# A helical minibinder against RlpA

An arginine in a glycine-rich loop was the most distinctive residue of the site on the target, the endolytic peptidoglycan transglycosylase RlpA from Pseudomonadota. Beside it lay a nonpolar patch of isoleucine, valine, alanine and proline. All structures and outcomes described here were computed, and none was measured.

Target sequence: MATHRVLLWGVLMPALWLAGCATRAPVPVPAVPPAAERTDPREIERGIGSWYGDGFQGRKTASGETFDPNALTAAHRTLPFGTLVRVRNPANGQEVVVRINDRGPHIGGRVIDLSRAAATRIGLLRAGVAPVILLRD

Starting binder, 64 residues: MSLYEEYRYDFERYYRYLSKNLDEEEVKKEMNEFYEIMLSNSNEKKKKLIRKARKDFAKEKFGQ

A model of the two together, with the target as the first chain:
């Protein structure tokens, strides 16, 4: 299923972290806590998120549903259809829960394609592409 | 589009978005983070293309 930008219009676009341990080497260790948790234990994956263009309305997703840009849904390469995934935009801390109903994206680095509604909820709409964190819901 | 062109397109979209809100040094910092995230989720063949696209893009935008 070609759910990515290449097929948004049936035409090519015209022309279309890691939370690591920070070393704080200069300071002897007072009674400070151990290094803080580096990641949310619910974290599934990090990568680049994008969203479907409006031209996908009415097409069938890989699960057989009619794509609805106003529903909170997304494409993922491997998560079972129906899985609820919490998507966080780390730039603003906003989150949205989406239901997986489609497959893709297949371009390396991208991990999820969101509906327009989901992208709007986490402030990804204007960027078009941005870093995201996927969490178990 | 080819895979290289897809990477260049994503870099261009994100760069343009960042540039509306950030100065050049901040844009470079955010773009570097974007590249590293993209690399971390890619196999070695795709990493080679991402690195080439990154090099070409930085030369075009920042003279590097």
């Amino acid at each position: 299923m070609a759910t990515h930008r290449v097929l948004l219009w049936g035409v090519l676009m015209p022309a279309l972290w890691l939370a690591g341990c920070a070393t704080r080497a200069p300071v002897p260790v007072p009674a400070v806590p151990p290094a803080a948790e580096r990641t949310d234990p619910r974290e599934i994956e990090r990568g680049i998120g994008s969203w479907y263009g409006d031209g996908f309305q009415g097409r069938k997703t890989a699960s057989g549903e009619t794509f609805d840009p106003n529903a909170l849904t997304a494409a993922h390469r491997t998560l079972p259809f129906g899985t609820l995934v919490r998507v966080r935009n780390p730039a603003n801390g906003q989150e949205v829960v989406v239901r997986i109903n489609d497959r893709g994206p297949h371009i390396g680095g991208r991990v999820i394609d969101l509906s327009r509604a989901a992208a709007t909820r986490i402030g990804l709409l204007r960027a078009g592409v941005a870093p995201v964190i996927l969490l178990r819901d | 589009m080819s895979l290289y062109e897809e990477y260049r397109y994503d870099f261009e979209r994100y760069y343009r978005y960042l540039s509306k809100n950030l100065d050049e040094e901040e844009v470079k910092k955010e773009m570097n983070e974007f590249y590293e995230i993209m690399l971390s989720n890619s196999n070695e063949k795709k990493k080679k293309l991402i690195r080439k696209a990154r090099k070409d893009f930085a030369k075009e935008k920042f003279g590097q």

The binder's first helix ran past target I107 and R110 and along R126 to P131, while its second helix covered target R46 to I48 and shared the nonpolar patch. Each variant was made from the running best, initially the starting design, and compared with it.

## The target loop around R110

The first variant changed E to M at position 6, where the glutamate in the first helix had rested against target I107. Binding was predicted to be far looser than in the running best. The binder had no reliable placement, so the contacts could not explain why, though a polar or acidic tip may matter here.

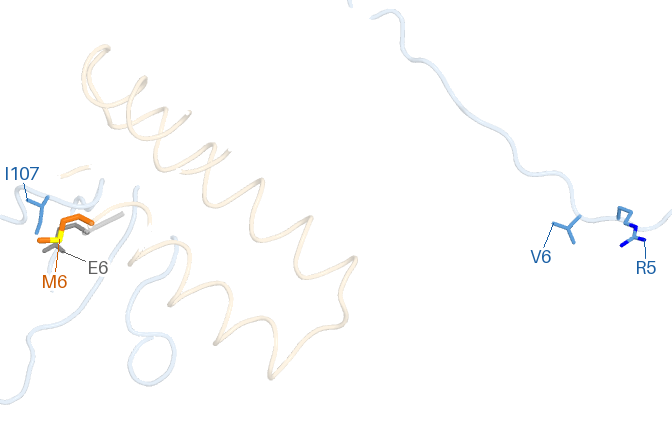
E to M at position 6, with the old side chain gray, the new one orange, and target R5, V6 and I107 blue. Here and below, any dashes link polar atoms that lie close in one sampled model; the text counts only contacts that most of the models share.

In the second helix, N to G at position 41 removed a side chain that had hydrogen-bonded to the backbone of target R46 and touched G109. This variant was expected to bind far worse. No dependable pose emerged, perhaps because glycine offers no side-chain amide and tends to loosen a helix.

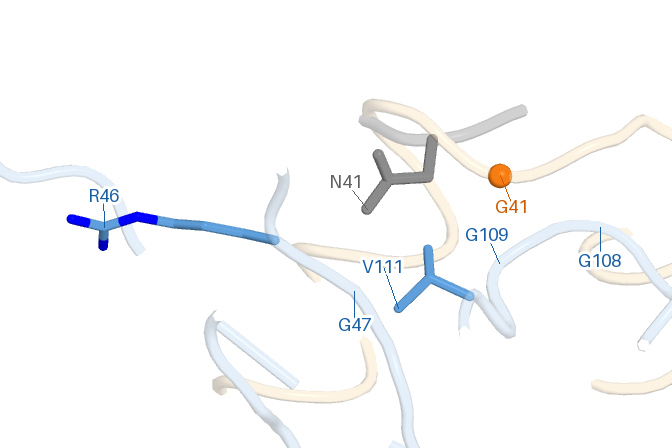
N to G at position 41, overlaid on the earlier pose near target R46, G47 and G109.

The change of R to M at position 13 replaced an arginine that had lain against target G128 and V129, close to the similarly charged R110. The computed verdict was strongly detrimental. The binder found no settled position, suggesting that the positive charge was useful despite its neighbor.

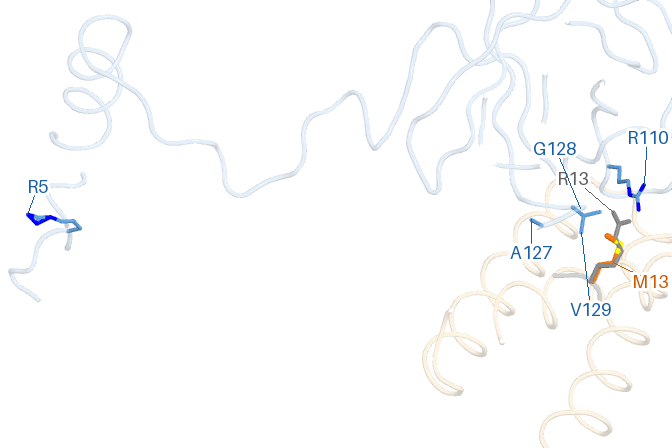
R to M at position 13, with target R110, G128 and V129.

Next, N to A at position 41 put a methyl group in place of the side chain that had met target R46 and G109. Modelled binding was much looser than in the running best, and the placement was uncertain. Since alanine suits helices yet fared like glycine, the missing amide seemed a likelier cause than flexibility.

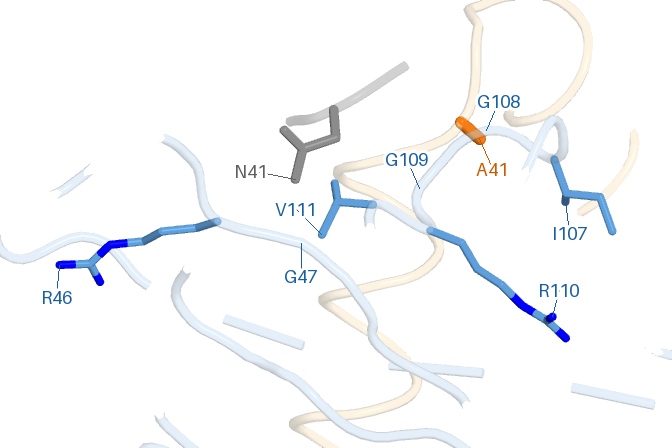
N to A at position 41, overlaid on the earlier pose beside target R46 and I107 to V111.

With R to D at position 13, the charge was reversed on the residue that had touched target G128 and V129 near R110. The variant was predicted to bind far worse. No pose was firm enough to show a salt bridge with target R110, and aspartate may have lacked both the reach and the charge this position needed.

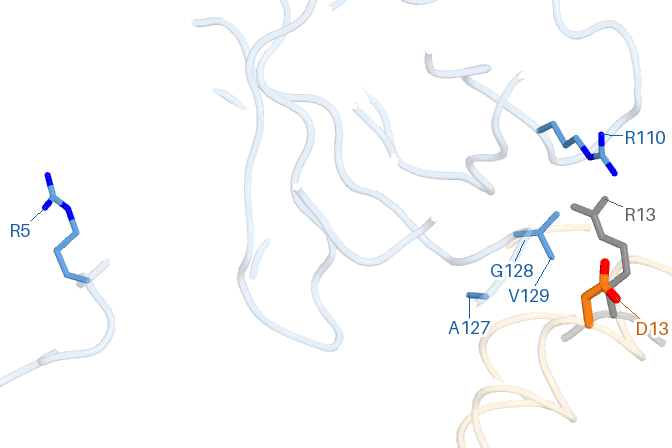
R to D at position 13, beside target R110 and A127 to V129.

## The nonpolar patch and its borders

The change of F to V at position 34 shrank a second-helix residue that had covered target I48, V129 and P131. The prediction marked it as highly detrimental. The binder could not be placed with confidence, plausibly because valine is too short to span the patch and is less suited to a helix.

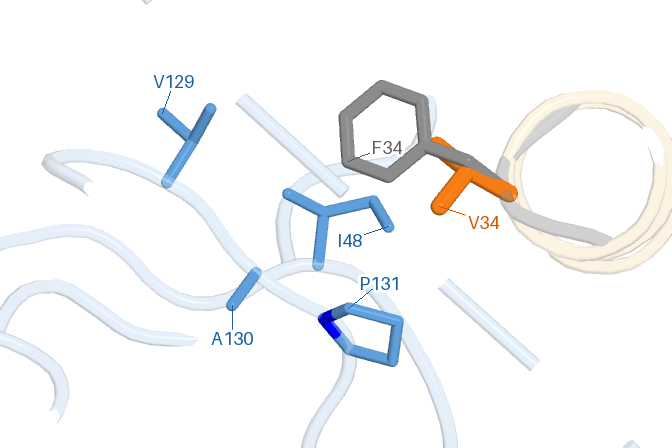
F to V at position 34, overlaid on the earlier pose with target I48, V129, A130 and P131.

One residue earlier, E to V at position 33 replaced a glutamate with no lasting target contact. Binding was expected to be far weaker than in the running best. No clear pose remained, and the contacts offered no explanation, although a branched, nonpolar valine might have unsettled the helix.

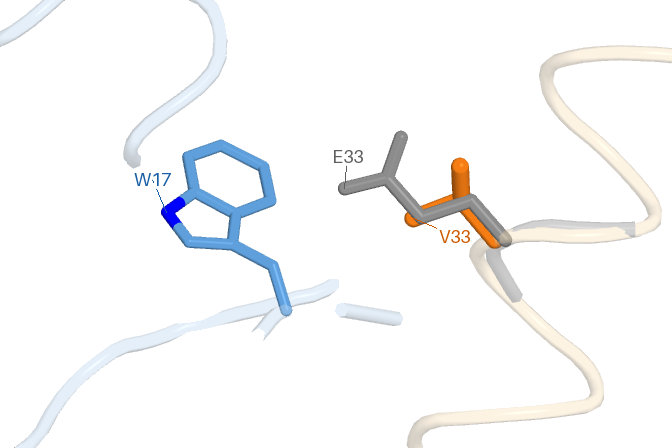
E to V at position 33, overlaid on the earlier pose with target W17.

In the first helix, D to L at position 10 replaced an aspartate that had formed a salt bridge with target R110 and touched V129. This variant was modelled as binding worse. Leucine lay against target G109, R110 and V129, but the pose moved, separating binder Y7 from target I107 and binder I37 from target I48, and breaking the hydrogen bond from binder S42 to target G109. Nonpolar contact apparently could not substitute for the charge pair.

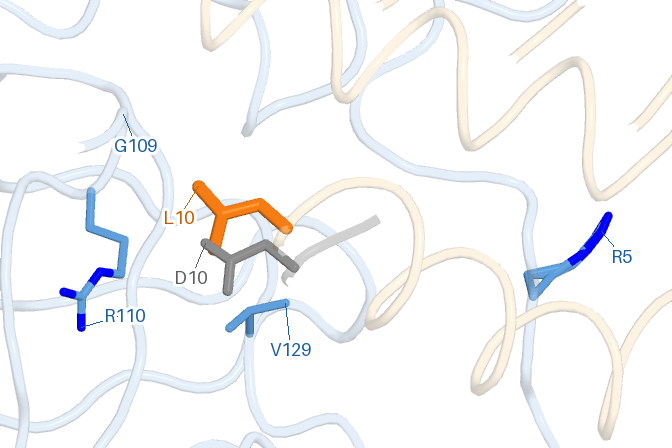
D to L at position 10, with target G109, R110 and V129.

The change of E to G at position 30 removed a second-helix side chain that had made no persistent contact with the target. The computed verdict was strongly beneficial, and the variant became the running best.

Glycine made no steady contact either, but the binder shifted. Its E6 gained a hydrogen bond to the backbone of target G108, and its I37 moved from target I48 to R46. Binder Y7 left target I107, and binder S42 lost its bond to target G109. The benefit was presumably indirect, arising from the lost charge or a more pliable helix.

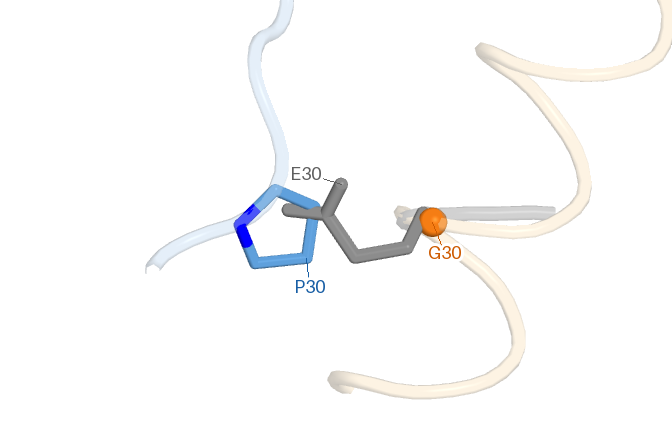
E to G at position 30, with the old binder overlaid on the new pose and target P30 drawn.

## The rim of the interface

With binder G30 carried forward, L to M at position 3 altered a leucine that now only grazed target G108. Predicted binding was far looser than in the running best. Methionine held no steady contact. Binder Y7 gained contacts with target I107 and G108, but binder E6 lost its backbone hydrogen bond and binder I37 slid from target R46 back to I48. Leucine may have helped maintain the newer pose.

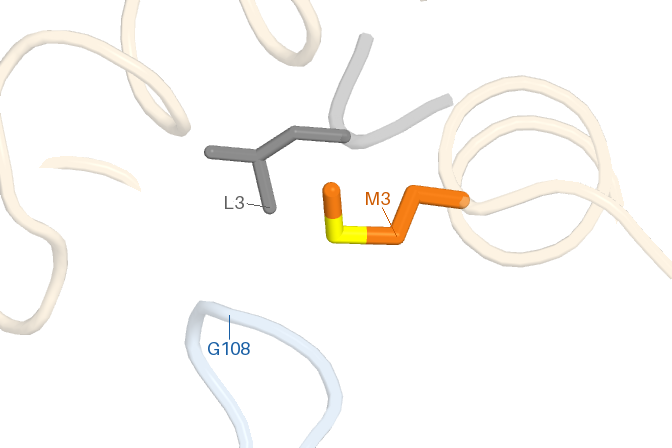
L to M at position 3, near target G108.

Farther along that helix, Y to H at position 17 exchanged a ring that had leaned on target R126 and A127. The variant was expected to bind much worse. Histidine reached only A127, and binder E6 and I37 lost their new contacts, although binder K46 met target G108. The smaller, more polar ring probably covered this edge less well.

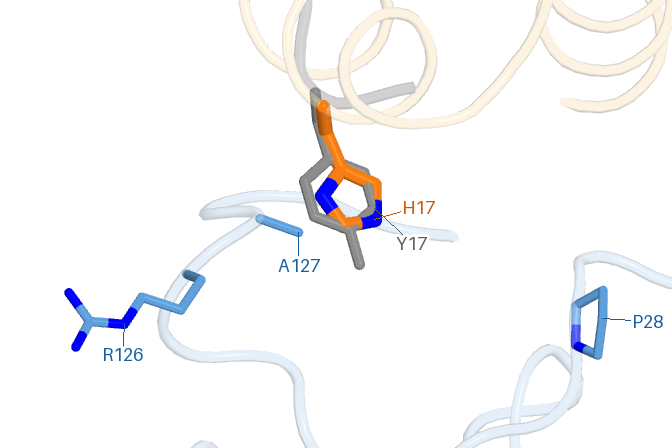
Y to H at position 17, with target P28, R126 and A127.

The change of S to D at position 40 placed an acid where serine had brushed target R46. It was predicted to be strongly detrimental. Aspartate formed no salt bridge or other lasting contact, and binder E6 and I37 again let go of target G108 and R46, respectively. Its poor fit to helices may have contributed.

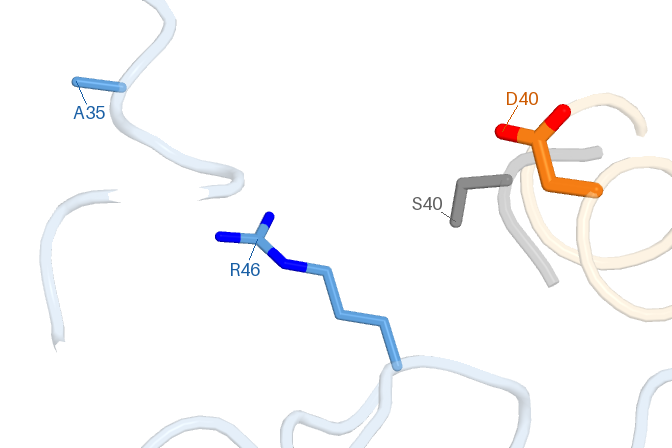
S to D at position 40, with target A35 and R46.

In the binder's third helix, K to E at position 46 reversed the charge of a residue with no regular target contact. Modelled binding was on par with the running best, and the change was not kept. Glutamate touched target G108 and hydrogen-bonded to its backbone, binder Y7 gained contacts on that loop, and binder E6 traded its backbone bond for a salt bridge with target R110. However, binder R13 left target G128 and binder Y17 left target R126, so gains and losses seemed to cancel.

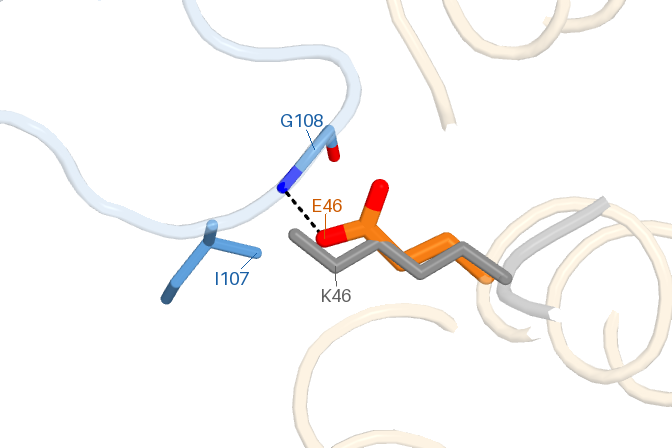
K to E at position 46, with the old binder overlaid on the new pose near target I107 and G108.

With L to N at position 3, a polar amide replaced the leucine that had skimmed target G108. This variant was predicted to bind far worse. Asparagine made no stable contact, and binder Y7, I37 and S42 regained their starting contacts while binder E6 lost its hydrogen bond. Together with the methionine result, this suggested that leucine's shape mattered beyond its nonpolar character.

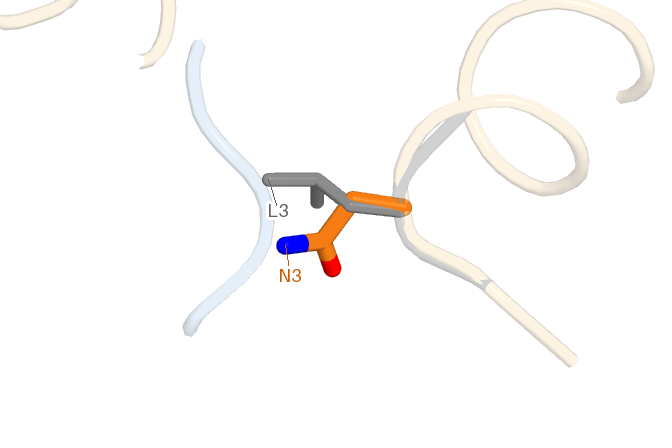
L to N at position 3, with the old binder overlaid on the new pose.

## Beside target R110 and R46

The change of R to K at position 13 kept the charge of a residue that had rested on target G128 and V129 near R110. The computed verdict was beneficial, and the variant became the running best. In a shifted pose, lysine stayed against V129 and near R110 but no longer touched G128. Given the methionine and aspartate results, a long, positive side chain seemed preferred, with lysine's smaller tip perhaps easier to accommodate beside the target arginine.

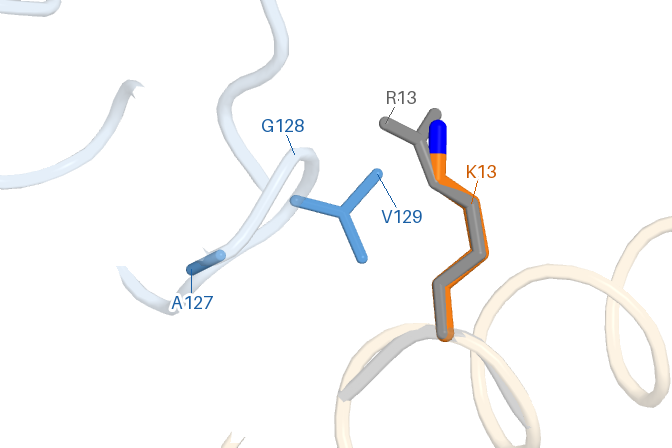
R to K at position 13, with the old binder overlaid on the new pose beside target A127, G128 and V129.

On the binder carrying G30 and K13, N to G at position 41 removed an asparagine that now made only glancing contact with target E45, R46 and V111. Binding was expected to be far looser than in the running best, and no reliable pose was found. Such faint contacts did not explain the loss, so the asparagine may also have supported the end of its own helix.

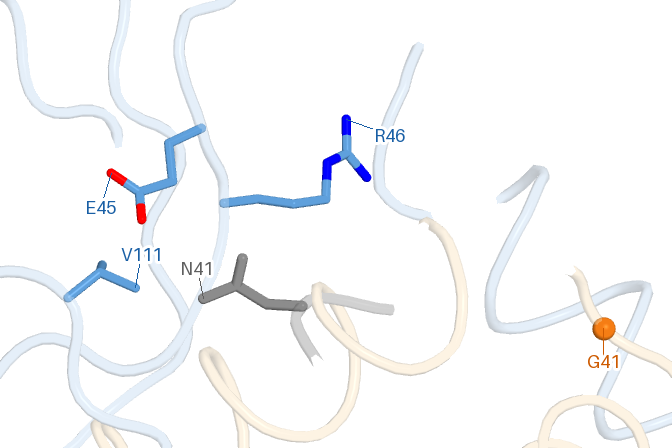
N to G at position 41, overlaid on the earlier pose with target E45, R46 and V111.

## The interface as a whole

The overall best design carried E to G at position 30 and R to K at position 13. It was predicted to bind far better than the starting design, with a confidently modelled interface.

Final binder: MSLYEEYRYDFEKYYRYLSKNLDEEEVKKGMNEFYEIMLSNSNEKKKKLIRKARKDFAKEKFGQ

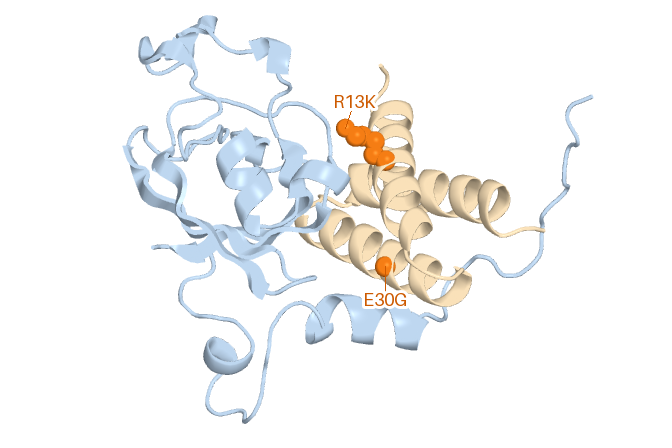
The final complex, with the target pale blue, the binder pale orange and the changed side chains as orange spheres.

The predictions favored an acid at binder position 10 to pair with target R110, glutamate at 6 to reach the backbone of target G108, and lysine at 13 against target V129. They favored large aromatic rings at binder position 34, over target I48 and V129 to P131, and at 17, against target R126 and A127. Binder Y7, Y14, I37 and M38 completed the packing but were never varied.

With little or no direct contact, binder L3, G30, E33, S40 and N41 were also preferred to the alternatives tried. The predictions disfavored shrinking the rings at binder positions 17 and 34, making the charged positions 6, 10 and 13 nonpolar, and placing aspartate at 13 or 40, even though a target arginine lay near each.